Mutating a minibinder against a tick salivary lipocalin

The target is a putative group I salivary lipocalin from Rhipicephalus: MFQIQRMAEERLWFIFLWTSILATQAGPAGRNYFNALDIRKFYRTRHPIWCLQTTERTQYTCKVDVTRIITRDYVIFSRLYYWYIAKVNNTLEGVFQTGEKKATNPDRMMVHFPKIMFTETEQVQYESTDSHCGVFLISSIAGTKHLELRVWNVSVHRVDRKCLAYFHFMAHKTRQLYKVLYNNTCQRIIQ

The starting binder has 65 residues: MSEREKLYEKKSKEFKEELERLSKKHGGNMEETLAELHESLLKLKPKFGDRFRDYAYELIEDHFK

In silico complex, binder last:
Amino acid sequence: MFQIQRMAEERLWFIFLWTSILATQAGPAGRNYFNALDIRKFYRTRHPIWCLQTTERTQYTCKVDVTRIITRDYVIFSRLYYWYIAKVNNTLEGVFQTGEKKATNPDRMMVHFPKIMFTETEQVQYESTDSHCGVFLISSIAGTKHLELRVWNVSVHRVDRKCLAYFHFMAHKTRQLYKVLYNNTCQRIIQ
Amino acid sequence: MSEREKLYEKKSKEFKEELERLSKKHGGNMEETLAELHESLLKLKPKFGDRFRDYAYELIEDHFK
């Protein structure tokens, strides 16, 4: 579903919601804030993980990750989507990495595509308390970057408000338009 | 023209030719053509970024309009 005409309404909600979130996080007492991010917690689930919204200009719809194997060091997952009308299913490996020396939890993974020999880095930048929603920064070797709002299937109809607001704030801050990739017919891709 | 620009032009031309070849192979069927073309997009997009993506989508949309 393409939602460009709704951006004006979401900008107004974004401003209103974001001022509430910033007020709750104000102050210098958050020096351990980044240690709360753990990409493994987000992917350690049997729930399908939808990319609900993205800032990438793309013809993908119904993009979903399904964890197959996860260890302390890597995750093997299936990534499914429609590209135009063609169904695509890839098995991918994400190798977990930390962003800072001595960080206790990895916040990113190097994603390896079979047969292609190239990687993209996928970094969680926000994670809801229940880990059902995350905002991800995707970086290619060509230097391109975009954001994704990823949500566990169990919460796809009730997305964490702060997580959604963070995604929209970051899209606005980086002057990126976003689009919706998920609709109710998408459930068929995982059945 | 830099070597990188020469490579981009070469790979972009090859992608266009591949789209045309696959479309002919599949009798203009969009689903079958795109299913086979997608791997070429995955190989090239990370190397050449948004410029290639936009070109590729323009080619596809013009071809199947």
């Amino acid at each position: 579903m393409f939602q460009i005409q709704r951006m004006a309404e979401e900008r107004l909600w974004f401003i209103f919601l974001w001022t509430s979130i910033l007020a709750t996080q104000a102050g210098p007492a958050g020096r351990n804030y980044f240690n709360a991010l753990d990409i493994r917690k987000f992917y350690r689930t049997r729930h399908p993980i939808w990319c609900l919204q993205t800032t990438e200009r793309t013809q993908y719809t119904c993009k979903v990750d399904v964890t197959r194997i996860i260890t302390r060091d890597y995750v093997i997952f299936s990534r499914l989507y429609y590209w135009y009308i063609a169904k695509v299913n890839n098995t991918l490996e994400g190798v977990f990495q930390t962003g800072e020396k001595k960080a206790t939890n990895p916040d990113r993974m190097m994603v390896h595509f079979p047969k292609i020999m190239f990687t993209e880095t996928e970094q969680v930048q926000y994670e809801s308390t229940d880990s059902h929603c995350g905002v991800f920064l995707i970086s290619s070797i060509a230097g391109t970057k975009h954001l994704e709002l990823r949500v566990w299937n169990v919460s796809v109809h009730r997305v964490d408000r702060k997580c959604l607001a963070y995604f929209h704030f970051m899209a606005h801050k980086t002057r990126q338009l976003y689009k919706v990739l998920y609709n109710n017919t998408c459930q068929r891709i995982i059945q | 023209m830099s070597e990188r620009e020469k490579l981009y032009e070469k790979k972009s031309k090859e992608f266009k030719e591949e789209l045309e070849r696959l479309s002919k192979k599949h009798g203009g069927n969009m689903e079958e053509t795109l299913a086979e073309l997608h791997e070429s997009l995955l190989k090239l997009k990370p190397k050449f970024g948004d410029r290639f993506r936009d070109y590729a989508y323009e080619l596809i949309e013009d071809h199947f309009k």

The binder's second and third helices face a site made of strands and loops. There the target offers an aromatic cluster (Tyr60, Tyr81, Trp83, Tyr84), a hydrophobic loop (Phe113, Ile116, Phe118) and a polar loop (Glu56 to Gln59). All structures and binding changes here come from a model's predictions, and none is measured. Each candidate mutates the template, meaning the best binder so far.

What does Glu39→Pro do? This glutamate in helix 2 only grazes target Lys115.

Result: The mutation is computed to be favorable and enters the template. Pro39 has no lasting contact with the target, so the contacts leave the gain unexplained.

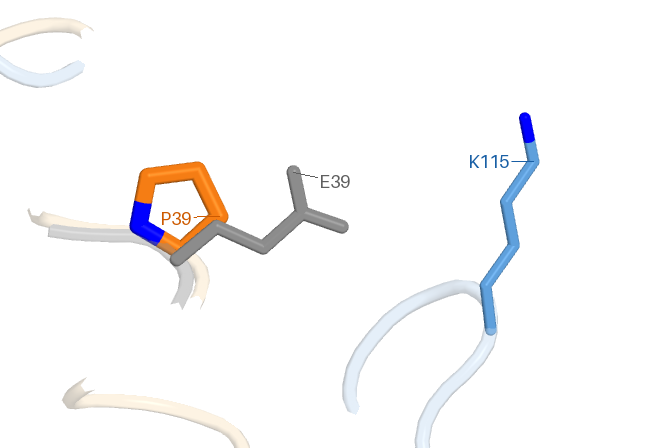
Glu39→Pro near target Lys115, with the old side chain gray, the new one orange and target residues blue. Here and below, any dashes link polar atoms that lie close in one sampled model; only those that persist from model to model count as bonds in the text.

What happens with Pro46→Leu and Glu61→Asp? Pro46 in helix 2 rests on target Phe118 and shares a backbone hydrogen bond with target Ala142. Glu61 in helix 3 hydrogen-bonds to target Gln59 and Tyr84 and leans on the latter.

Result: The pair is computed to be favorable, and both are kept. Leu46 meets target Phe113, Ile116 and Glu120, while Asp61 retains only the bond to Tyr84. Better coverage of the hydrophobic loop is a plausible cause, but neither mutation is tested alone.

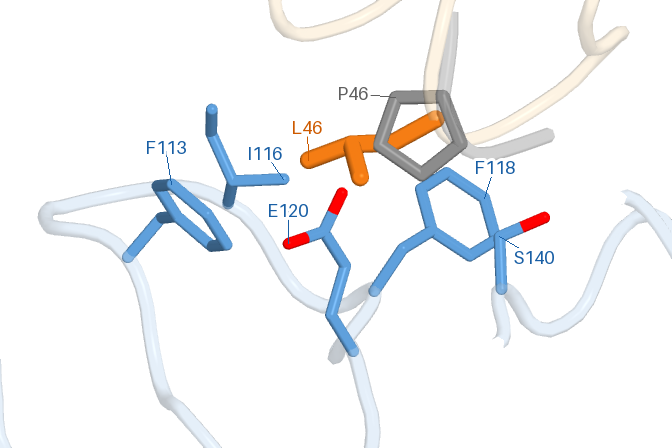
Pro46→Leu with target Phe113, Ile116, Phe118 and Glu120.

How do Leu34→Arg and Lys47→Gln fare in helix 2? Leu34 lies against target Trp83 and Tyr84, and Lys47 against target Phe118.

Result: This candidate is computed to be unfavorable and is dropped. Both positions keep their partners and binder Lys45 gains a salt bridge to target Glu120, but binder Met30 leaves target Tyr84 and Ile85, and binder Ile60 also leaves Tyr84. A charge at 34 may unsettle this hydrophobic group.

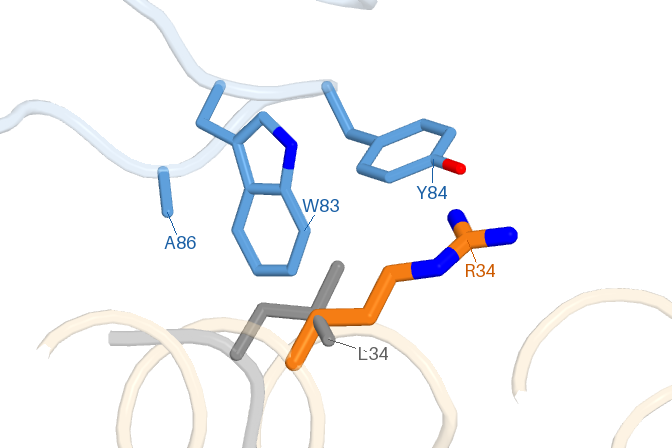
Leu34→Arg with target Trp83, Tyr84 and Ala86.

What about Leu41→Phe with Lys47→Arg? In helix 2, Leu41 touches target Trp83 and Lys47 touches target Phe118.

Result: Computed to be favorable, this pair joins the template. Phe41 reaches target Tyr60 as well as Trp83, and Arg47 stays on Phe118. Binder Lys43 now also meets Phe118, and binder Tyr57 hydrogen-bonds to the backbone of target Gln59. A broad ring may fit the aromatic cluster better than leucine, although its effect is not isolated.

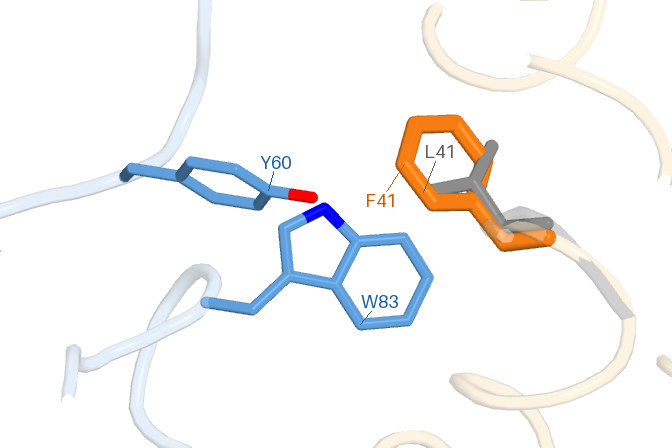
Leu41→Phe with target Tyr60 and Trp83.

What follows from Lys45→Asn and Asp50→Ser? Lys45 in helix 2 forms a salt bridge with target Glu56, and Asp50 in helix 3 sits against target Thr144.

Result: Predicted binding is about the same, so the template stands. Asn45 hardly reaches Glu56, while Ser50 makes a backbone hydrogen bond to Thr144. The salt bridge may be worth little, or the new bond may offset its loss.

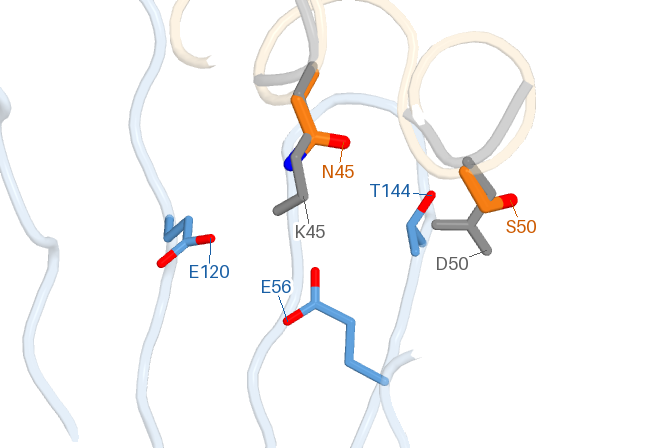
Lys45→Asn and Asp50→Ser with target Glu56, Glu120 and Thr144.

How do Leu46→Ile and Arg53→Lys compare with the template? Leu46 contacts target Phe113, Ile116 and Glu120. Arg53 in helix 3 lies along target Arg57 and hydrogen-bonds to its backbone.

Result: The pair is computed to be neutral and is not kept. Both residues preserve those contacts, with Ile46 adding target Phe118 and Lys53 a salt bridge to target Glu56. Binder Lys43 and Asp54 lose packing against target Phe118 and Arg57, respectively, perhaps cancelling any benefit.

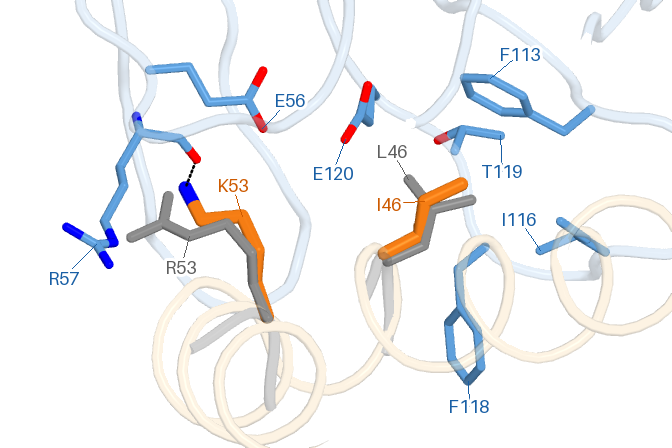
Leu46→Ile and Arg53→Lys with target Glu56, Arg57, Phe113, Ile116, Phe118 and Glu120.

What is the effect of Phe48→Tyr with Tyr57→Asp? Phe48 in helix 2 just brushes target Ala142. Tyr57 in helix 3 spans target Thr58, Gln59, Trp83 and Tyr84, hydrogen-bonding to Trp83 and the Gln59 backbone.

Result: Computed binding hardly moves, and the template stays. Tyr48 remains peripheral, Asp57 makes only a hydrogen bond to Tyr84, and binder Arg53 nears the like-charged target Arg57. The contacts do not explain why losing the ring costs so little.

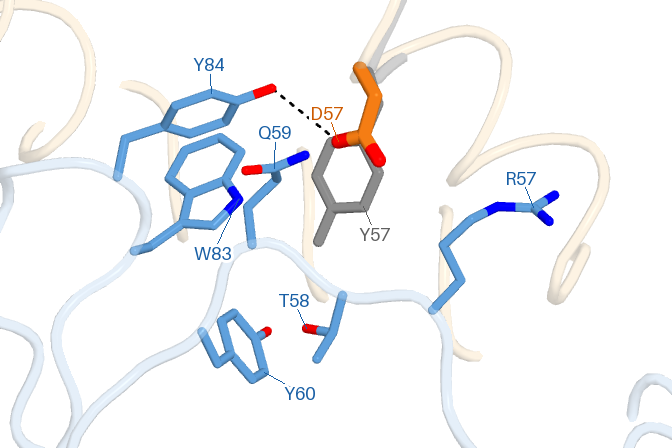
Tyr57→Asp with target Thr58, Gln59, Trp83 and Tyr84.

What do Glu31→Lys and Arg47→Gln do? Glu31 in helix 2 touches target Ile85, and Arg47 lies on target Phe118.

Result: They are computed to be neutral and are set aside. Both contacts persist, probably because these nonpolar partners meet the carbon stems of the side chains, whatever the charge at the tip.

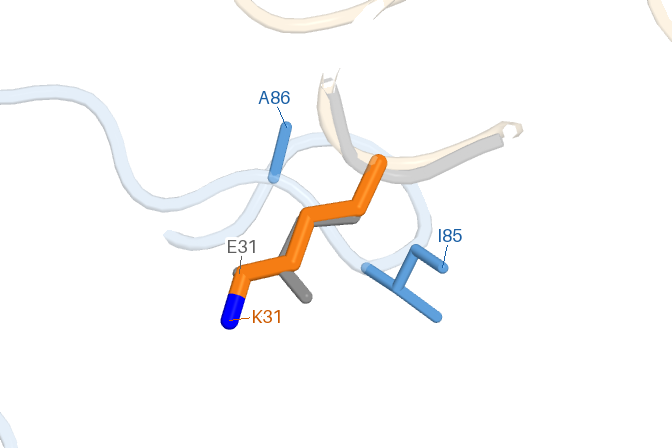
Glu31→Lys with target Ile85 and Ala86.

How does Leu46→Met fare? The leucine sits among target Phe113, Ile116 and Glu120.

Result: No real change is computed, and leucine stays. Met46 adds target Phe118, but binder Phe41 slips off target Tyr60 and binder Asp54 loses packing with target Arg57. The loop seems to accept several hydrophobic side chains of similar size.

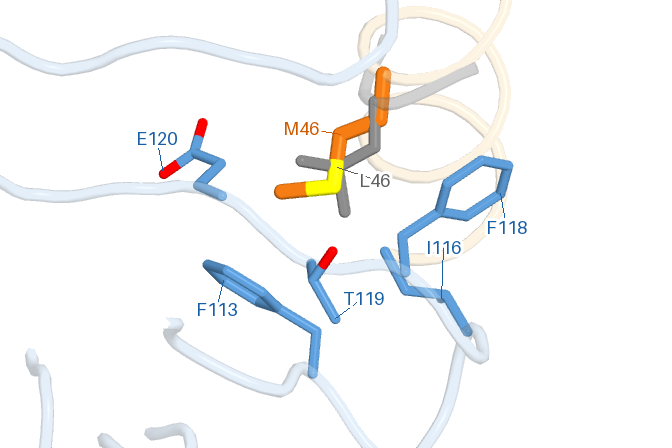
Leu46→Met with target Phe113, Ile116, Phe118 and Glu120.

What if Arg47→Glu accompanies Tyr57→Asp? Arg47 touches target Phe118, while Tyr57 links target Thr58 and Gln59 with Trp83 and Tyr84.

Result: The combination is computed to be neutral and is not adopted. Glu47 still meets Phe118, whereas Asp57 only skims Gln59 and Tyr84. The tyrosine appears less essential than its contacts suggest.

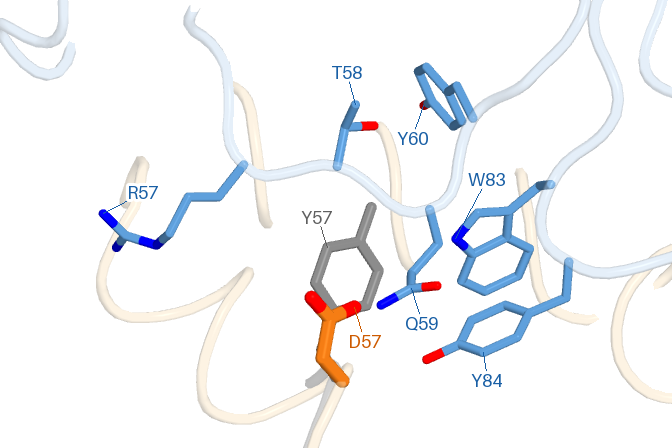
Tyr57→Asp with target Thr58, Gln59, Trp83 and Tyr84.

What comes of Asp54→Glu? This aspartate in helix 3 rests against target Arg57 and forms a salt bridge with it.

Result: Predicted binding holds level, and Asp54 remains. Glu54 keeps both interactions, while binder Arg53 moves close to target Arg57. Either length of acid apparently serves.

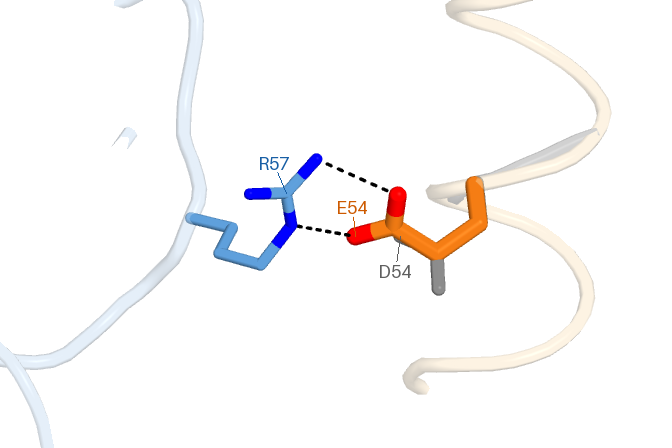
Asp54→Glu with target Arg57.

What does Arg47→Glu do alone? The arginine's partner is target Phe118.

Result: The charge reversal is computed to be neutral, leaving the template as it is. Glu47 holds that contact, although binder Lys43 loses its own with Phe118. Charge at 47 seems to matter little.

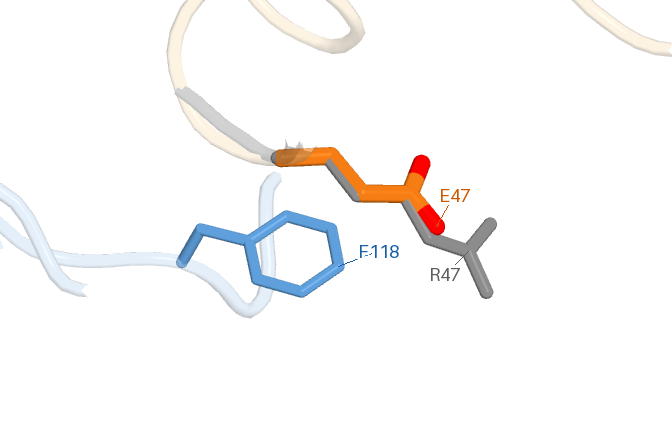
Arg47→Glu with target Phe118.

And Asp50→Thr? The aspartate lies against target Thr144.

Result: Computed binding is essentially unchanged, so Asp50 stays. Threonine makes the same contact, which suggests that no negative charge is needed here.

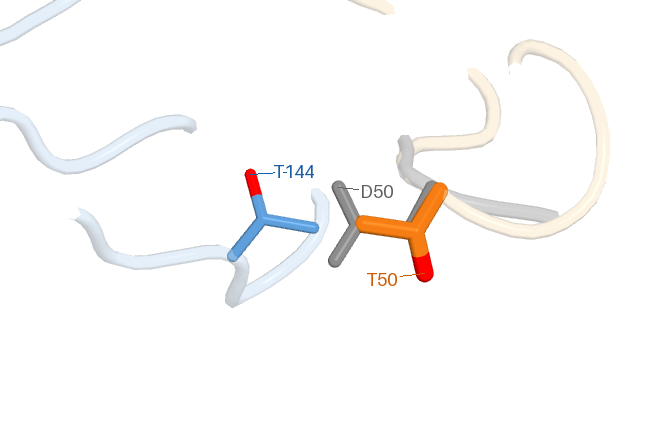
Asp50→Thr with target Thr144.

How do Leu42→Val and Tyr57→Phe behave together? Leu42 in helix 2 touches target Phe113 and Ile116. Tyr57 hydrogen-bonds to target Trp83 and the Gln59 backbone.

Result: This candidate is computed to be neutral and is left behind. Val42 keeps both partners. Phe57 lies along target Arg57, Thr58, Gln59 and Tyr84 without those hydrogen bonds, so they appear dispensable. Binder Phe41 and Leu46 also lose target Tyr60 and Ile116, respectively, at no evident cost.

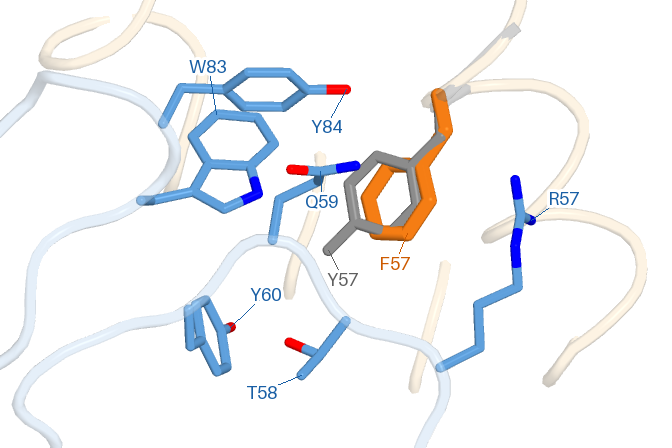
Tyr57→Phe with target Arg57, Thr58, Gln59, Trp83 and Tyr84.

What about Leu37→Met? This leucine in helix 2 makes only glancing contact with target Trp83.

Result: The computed effect is negligible, and the template is retained. Met37 also scarcely reaches Trp83, so the position probably lies at the edge of the interface.

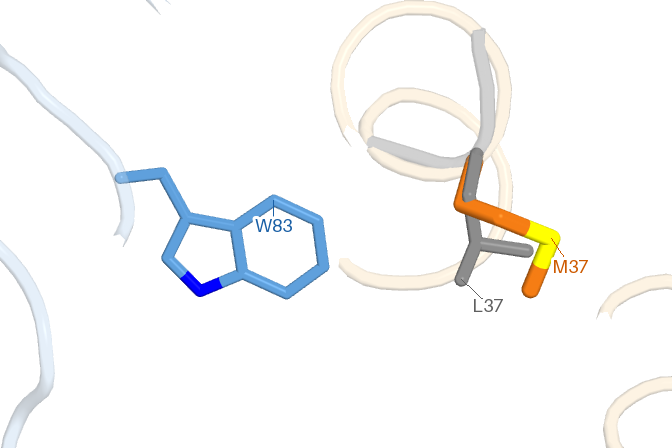
Leu37→Met with target Trp83.

What happens with Phe41→Ile and Asp61→Pro? Phe41 contacts target Tyr60 and Trp83, and Asp61 hydrogen-bonds to target Tyr84.

Result: Together they are computed to be unfavorable, and neither is kept. Ile41 touches only Trp83, and Pro61 loses the hydrogen bond. The missing ring, the missing bond or proline's strain on helix 3 could each contribute.

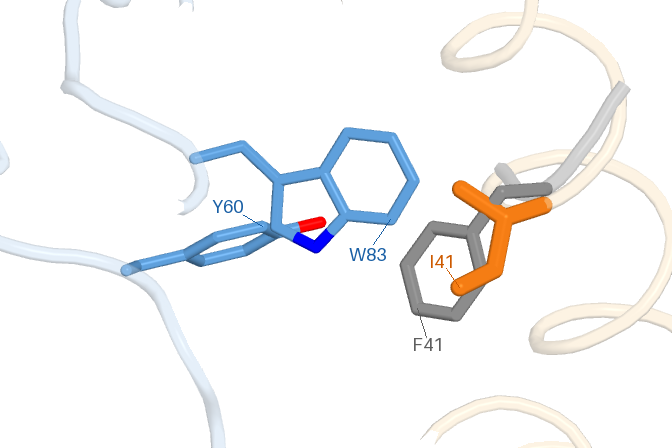
Phe41→Ile with target Tyr60 and Trp83.

How do Leu34→Phe and Lys43→Glu fare? In helix 2, Leu34 meets target Trp83 and Tyr84, and Lys43 meets target Ile116 and Phe118.

Result: The pair is computed to be neutral and is not carried forward. Both keep their partners, but binder Met30 leaves target Tyr84 and Ile85, and binder Phe41 leaves target Tyr60. Met30 also lets go in the Arg34 candidate, so that loss alone probably does not explain the earlier penalty.

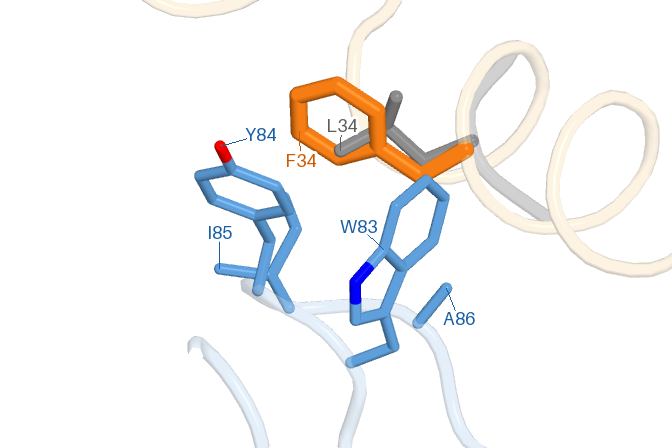
Leu34→Phe with target Trp83, Tyr84, Ile85 and Ala86.

What do His38→Leu and Arg47→Ile do? His38 in helix 2 hydrogen-bonds to target Tyr60 and Tyr81 and nestles against Tyr81, Trp83 and Val88. Arg47 touches target Phe118.

Result: The change is computed to be unfavorable, so the template stands. Leu38 keeps Trp83 and Val88 but makes no hydrogen bonds to the tyrosines, and binder Phe41 and Leu42 lose target Tyr60 and the hydrophobic loop, respectively. Ile47 stays on Phe118, and since that position tolerates other residues, losing the histidine is the likelier cause.

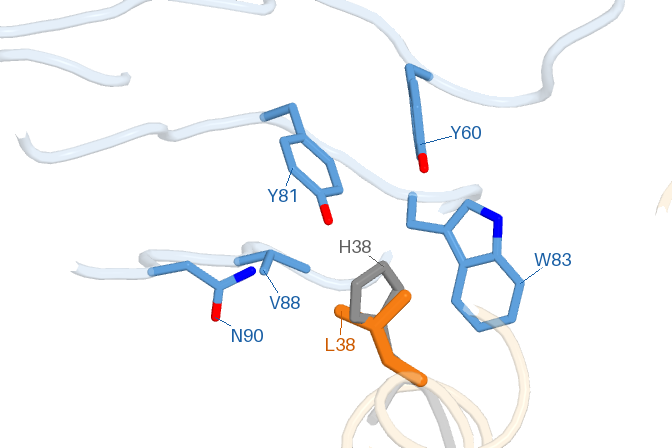
His38→Leu with target Tyr60, Tyr81, Trp83 and Val88.

The best design carries Glu39→Pro, Leu41→Phe, Pro46→Leu, Lys47→Arg and Glu61→Asp. It is computed to be far more favorable than the start, with a confidently predicted interface.

Its sequence is: MSEREKLYEKKSKEFKEELERLSKKHGGNMEETLAELHPSFLKLKLRFGDRFRDYAYELIDDHFK

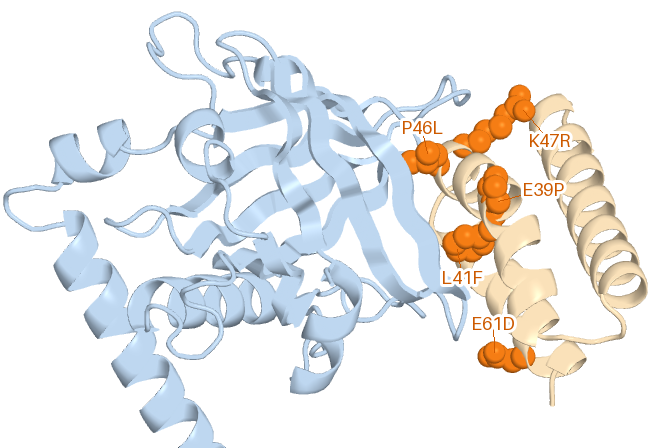
The final complex, with the target pale blue, the binder pale orange and side chains that differ from the start as orange spheres.

The predictions favor a binder whose second helix covers both the target's aromatic cluster and its hydrophobic loop. At the cluster, this means a nonpolar residue at binder position 34, a histidine at 38 that can hydrogen-bond to target Tyr60 and Tyr81, and an aromatic ring at 41, with Asp61 bonding to target Tyr84 from helix 3. At the loop, it means leucine or valine at 42 and leucine, isoleucine or methionine at 46. Proline at 39 is also favored, for reasons the contacts do not show.

Binder positions 31, 37, 43, 45, 47, 48, 50, 53, 54 and even the well-connected 57 tolerate the replacements tried. The changes to avoid appear to be arginine at 34, leucine at 38, and isoleucine at 41 combined with proline at 61, though each warning is inferred from a paired mutation.